Editing an antibody Fv against a bacterial antibiotic biosynthesis monooxygenase

The starting design was an antibody Fv that the model could not place with confidence anywhere on its target, a bacterial antibiotic biosynthesis monooxygenase. All structures and binding outcomes here were computed, and none was measured.

Target: MYGLIAKLTAVPNKREELIKILEEGTKNMPGCRSYILAKDAADENVVWVTEIWDRAESHDASLSLATVKDSVARAKPLIAGFEKVAVTNPVGGVGFPSAS

Starting design: VH: QVQLVQSGSEVKKPGASVKVSCKASGYTFTDYLISWVRQAPGQGLEWMGWINPSDGKTKYGNNLQGRVTVTTDTSTATAYMEVRSLTSDDTAVYYCARQKPGLFEDKNQVWGQGTLVTVSS VL: DVVMTQSPLSLPVTLGQPASISCRSSQSSLNLDGLAYVNWFQQRPGQSPRRLIYKDSDRASGVPDRFSGSGSGTTFTLKISRVEAEDVGIYYCMQRSEDTLTFGQGTKVEIK

HC and LC mark the binder's heavy and light chains, each numbered sequentially. Each trial was compared with the baseline, the best design up to that point.

Following LC D56N, in CDR-L2, the binder was predicted to hold the target less tightly. The edit swapped a carboxylate for a neutral amide, but neither version had a reliable pose, so I could not tie the loss to a contact.

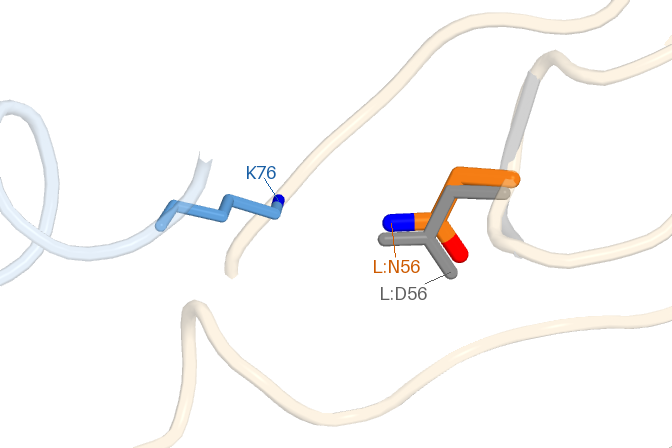
LC D56N near target Lys76, with the old binder laid onto the new pose, the old side chain gray, the new one orange and the target blue. These views use one predicted model apiece and draw its polar contacts as dashes; the description keeps to bonds found in a majority of the models.

Next came HC L103D and E105Y with LC L35Y, which together hurt predicted binding. They moved a negative charge within CDR-H3 and added aromatic bulk there and in CDR-L1. The placement stayed uncertain, and no one edit could be blamed.

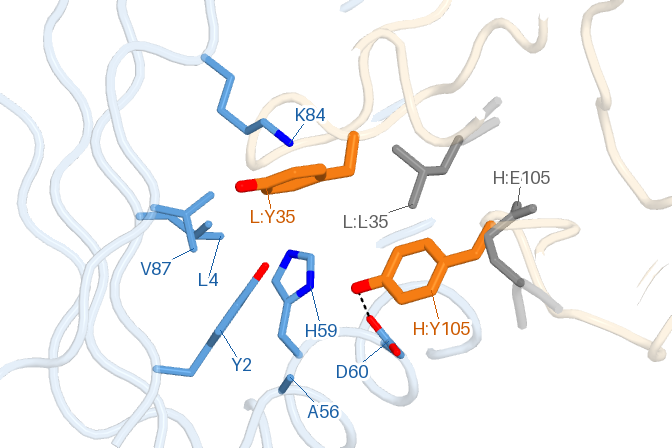
LC L35Y and HC E105Y, with the old binder laid onto the new pose, among target residues including Leu4, His59, Asp60 and Lys84.

For LC A36W, the model expected binding to hold. A much larger side chain in CDR-L1 neither cost anything evident nor settled the pose.

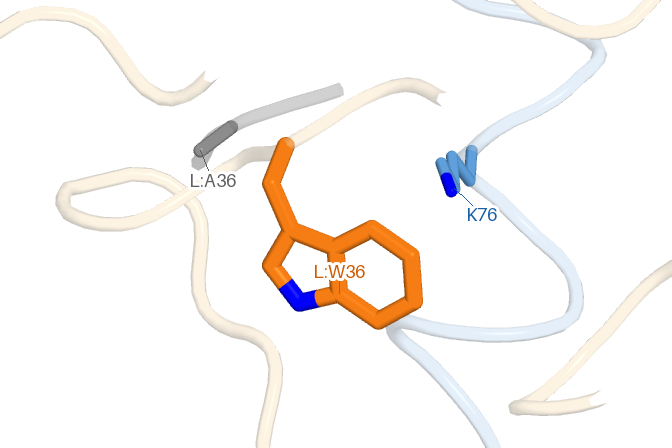
LC A36W with target Lys76.

LC D33P with L35G made predicted binding weaker. Proline restricts a backbone and glycine loosens it, so the pair may have reshaped CDR-L1, though there was no trustworthy pose to check this against.

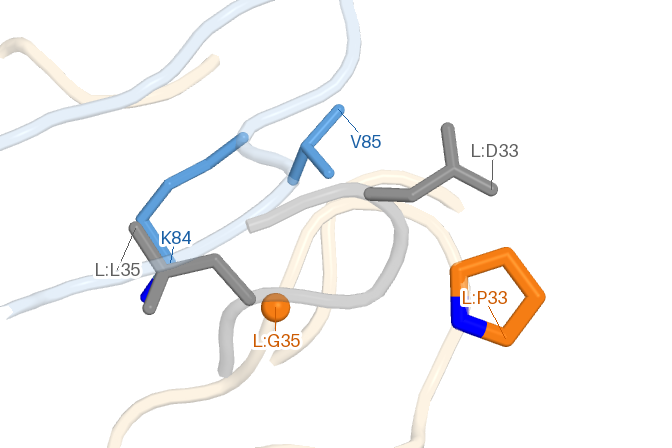
LC D33P and L35G near target Lys84 and Val85, with the old binder laid onto the new pose.

Set against the baseline, HC F104Y with LC L30V was inferior in computed binding. One edit added a hydroxyl to a CDR-H3 ring and the other shortened a CDR-L1 side chain. The binder again lacked a definite position, leaving the cause open.

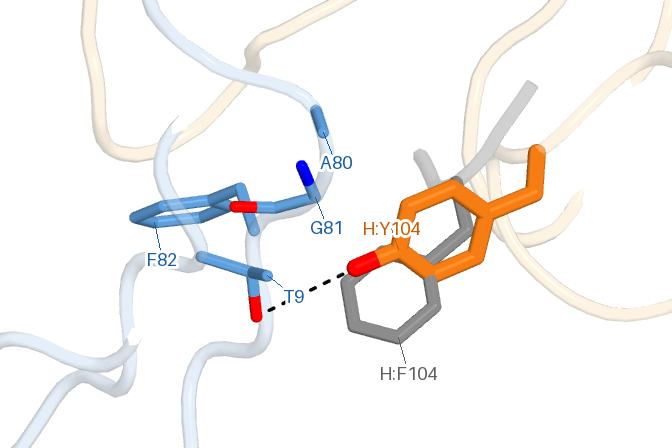
HC F104Y with target Thr9, Ala80, Gly81 and Phe82.

Following HC N52K, in CDR-H2, the binder was predicted to bind more tightly, and this became the baseline. A credible pose now emerged, yet HC Lys52 made no consistent contact with the target, so its effect may have been indirect.

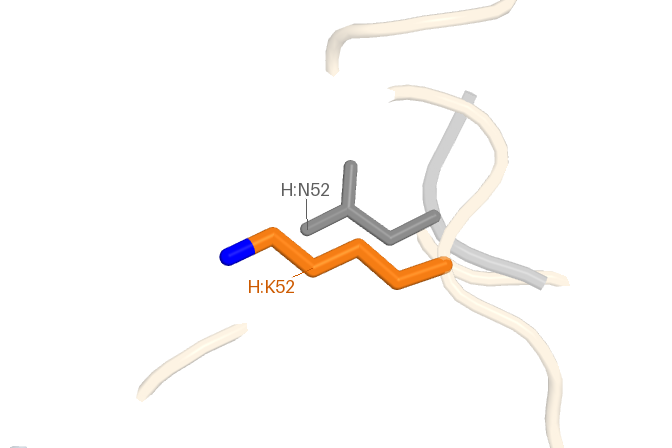
HC N52K, with no target residue close enough to draw.

LC S28N with D33S left predicted binding about the same and was not kept. LC position 28 lost a marginal touch on target Lys69. LC Asp33 had packed against target Leu4 and His59 and hydrogen-bonded to His59 and, through backbone, to Lys84, whereas serine only grazed the surface. The aspartate also lay near target Glu51, so relief of that repulsion may have offset the lost contacts.

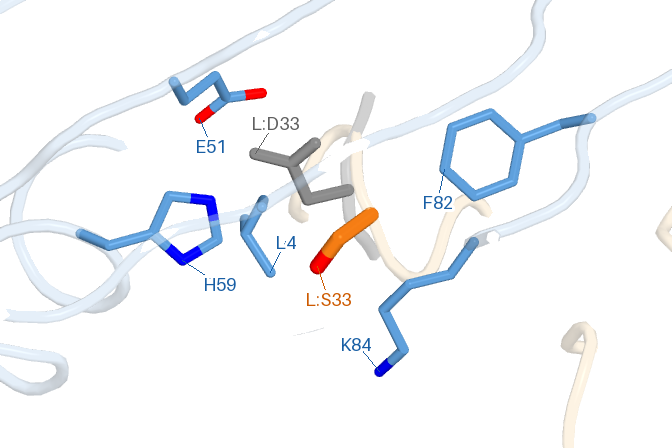
LC D33S with target Leu4, Glu51, His59, Phe82 and Lys84.

For HC Q109N with LC Y37F and L101Y, the model expected no real change, and the baseline stood. HC 109 and LC 101 had no steady contact before or after. LC Phe37 gave up the tyrosine's hydrogen bonds to the backbone of target Lys76 and Ile79 but still packed on Lys76, suggesting that the hydroxyl was dispensable.

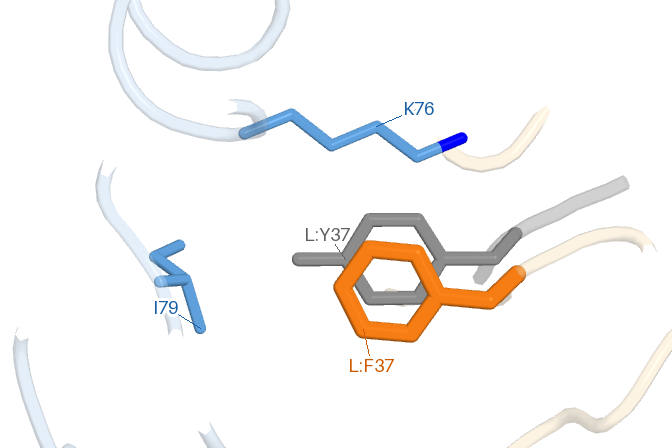
LC Y37F with target Lys76 and Ile79.

HC Q99S and L103D with LC A36S and Y37F made predicted binding stronger, and all four were carried forward. HC Ser99 made no lasting contact, while LC Ser36 and Phe37 kept a backbone hydrogen bond and ring packing, respectively, with target Lys76. HC 103 traded packing on target Phe82 for a faint touch on Ala80. Meanwhile HC Phe104 left target Thr9 to pack on Phe82 and form a backbone-to-backbone hydrogen bond with Ala80, against which HC Glu105 now rested. This better fit of CDR-H3 along the target's strand plausibly explained the gain, though no edit could be singled out.

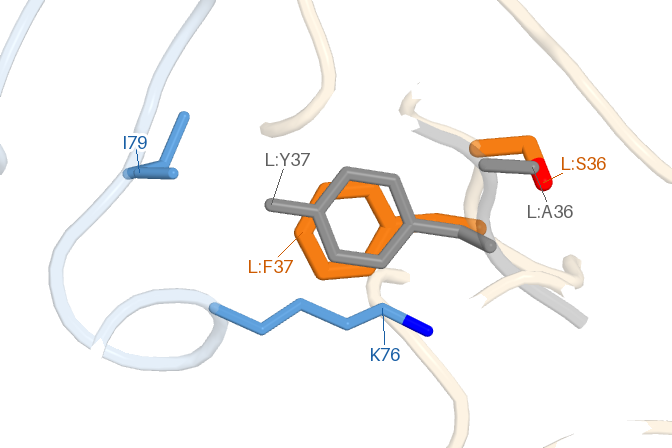
LC Y37F and A36S with target Lys76 and Ile79.

The variant with LC G34N and L35I proved superior in modelled binding and became the baseline. LC 34 stayed free of steady contacts, while the branched isoleucine packed on target Phe82 where leucine had lain against Lys76 and Ile79. That hydrophobic pairing may have helped, as may a stiffer loop without glycine. The gain came despite LC Asp33 losing its packing on target Leu63 and a salt bridge to Lys84.

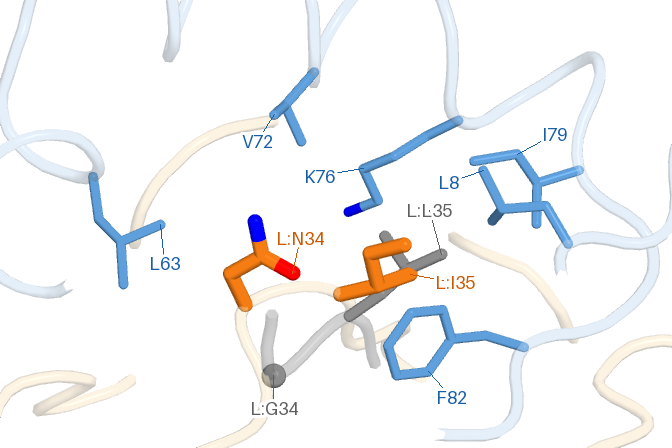
LC L35I and G34N among target residues including Lys76, Ile79 and Phe82.

Following HC D103T with LC L30D, the binder was predicted to bind about as tightly as before, so neither was retained. HC Thr103 turned a marginal contact into a hydrogen bond to the backbone of target Ala80. LC Asp30, unlike the unengaged leucine, packed on target Val72 and formed a salt bridge with Lys76. Losses elsewhere may have cancelled these gains: LC Ile35 moved from target Phe82 to Lys76, and LC Lys55 lost its hydrogen bond to the backbone of target Pro77.

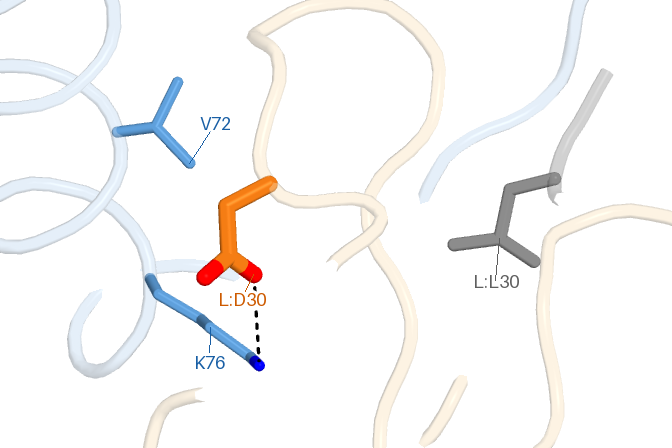
LC L30D near target Val72 and Lys76, with the old binder laid onto the new pose.

LC N31L, made alone, helped predicted binding and was kept. The asparagine had no steady partner, whereas leucine just reached target Leu63, and LC Asp33 regained its packing there. A nonpolar side chain probably suited this greasy spot on the helix, although the direct contact was slight.

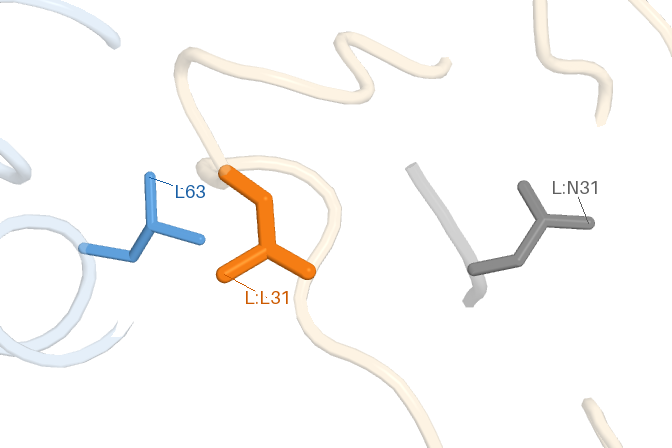
LC N31L near target Leu63, with the old binder laid onto the new pose.

For HC D106S, the model expected binding to fall, and the edit was dropped. Neither residue engaged the target consistently. LC Leu31 settled onto target Leu63, but HC Phe104 lost its packing on target Ile79, hinting that HC Asp106 helped hold CDR-H3 in shape.

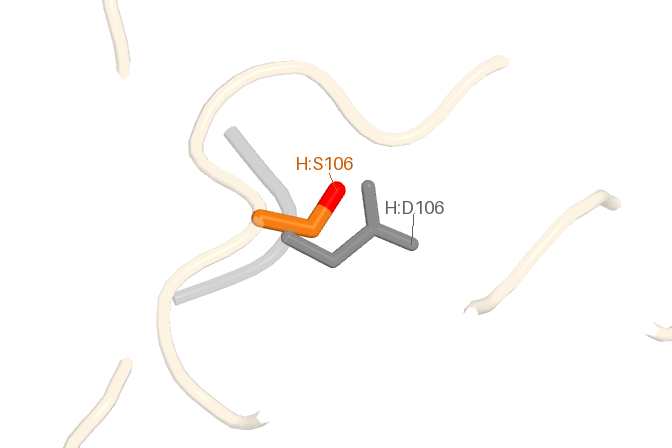
HC D106S, with no target residue close enough to draw.

HC S54K and D103T with LC L30D made predicted binding stronger, giving a new baseline. HC Thr103 again bonded to the backbone of target Ala80. LC Asp30 preserved the packing that leucine by now made on target Val72 and Ala73, and added the Lys76 salt bridge. LC Ser29 gained a backbone hydrogen bond to Lys76, and LC Leu31 packed on target Leu63 and Lys69, though HC Gly102 lost its backbone bond to target Phe82. HC Lys54 had no steady contact. Since the other two edits had been neutral earlier, the difference could have come from that lysine, from LC Leu31 now being present, or both.

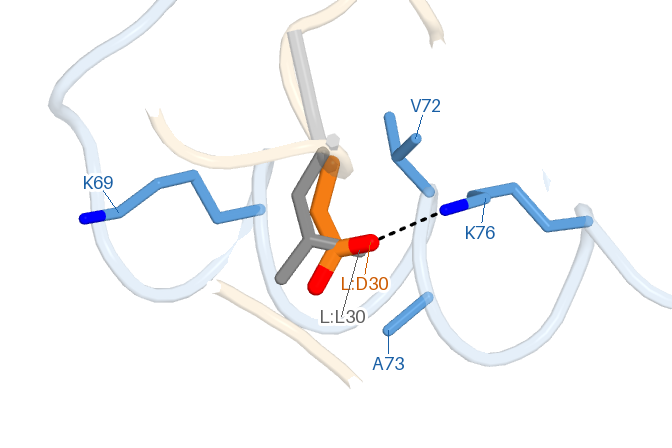
LC L30D with target Lys69, Val72, Ala73 and Lys76.

Compared with the baseline, LC L32D was inferior in predicted binding and was discarded. Leucine had packed against target Met29, Val68 and Val72, while aspartate only brushed His59. A charged group was probably a poor substitute on that hydrophobic patch. Its neighbours also suffered, with LC Ser29 losing its hydrogen bonds to target Lys76 and LC Asp30 its packing on Val72.

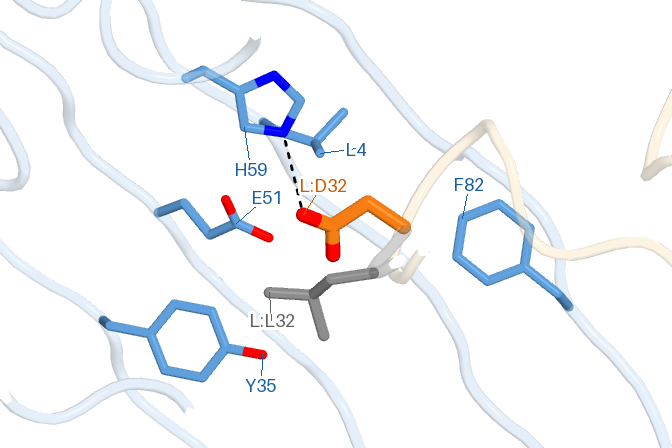
LC L32D among target Leu4, Tyr35, Glu51, His59 and Phe82, with the old binder laid onto the new pose.

The best design overall carried HC N52K, S54K, Q99S and L103T (by way of aspartate), with LC L30D, N31L, G34N, L35I, A36S and Y37F. Its predicted binding was far better than at the start, and its interface was confidently modelled.

Final design: VH: QVQLVQSGSEVKKPGASVKVSCKASGYTFTDYLISWVRQAPGQGLEWMGWIKPKDGKTKYGNNLQGRVTVTTDTSTATAYMEVRSLTSDDTAVYYCARSKPGTFEDKNQVWGQGTLVTVSS VL: DVVMTQSPLSLPVTLGQPASISCRSSQSSDLLDNISFVNWFQQRPGQSPRRLIYKDSDRASGVPDRFSGSGSGTTFTLKISRVEAEDVGIYYCMQRSEDTLTFGQGTKVEIK

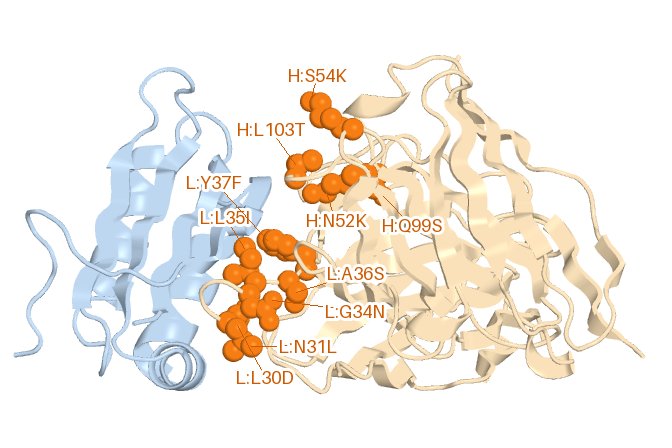
The whole final complex, with the target pale blue, the binder pale orange and side chains that differ from the start as orange spheres.

Against this target, the predictions favored a CDR-L1 with nonpolar side chains on the hydrophobic surface: LC Leu32 on target Met29, Val68 and Val72, LC Leu31 on Leu63, and LC Ile35 on Ile79 and Phe82. Target Lys76 was the polar hub, taking salt bridges from LC Asp30 and Asp56, hydrogen bonds from LC Ser29 and the backbone of Ser36, and ring packing from LC Phe37. The target's strand from Ala80 to Lys84 suited backbone hydrogen bonding and aromatic packing, with HC Thr103 and Phe104 bonding to Ala80, Phe104 lying on Phe82, and LC Glu98 bonding to Lys84.

The predictions also favored lysine at HC 52 and aspartate at HC 106, although neither made a steady contact. They argued against aspartate at LC 32, against neutralizing LC Asp56 and, less certainly, against combining proline at LC 33 with glycine at LC 35.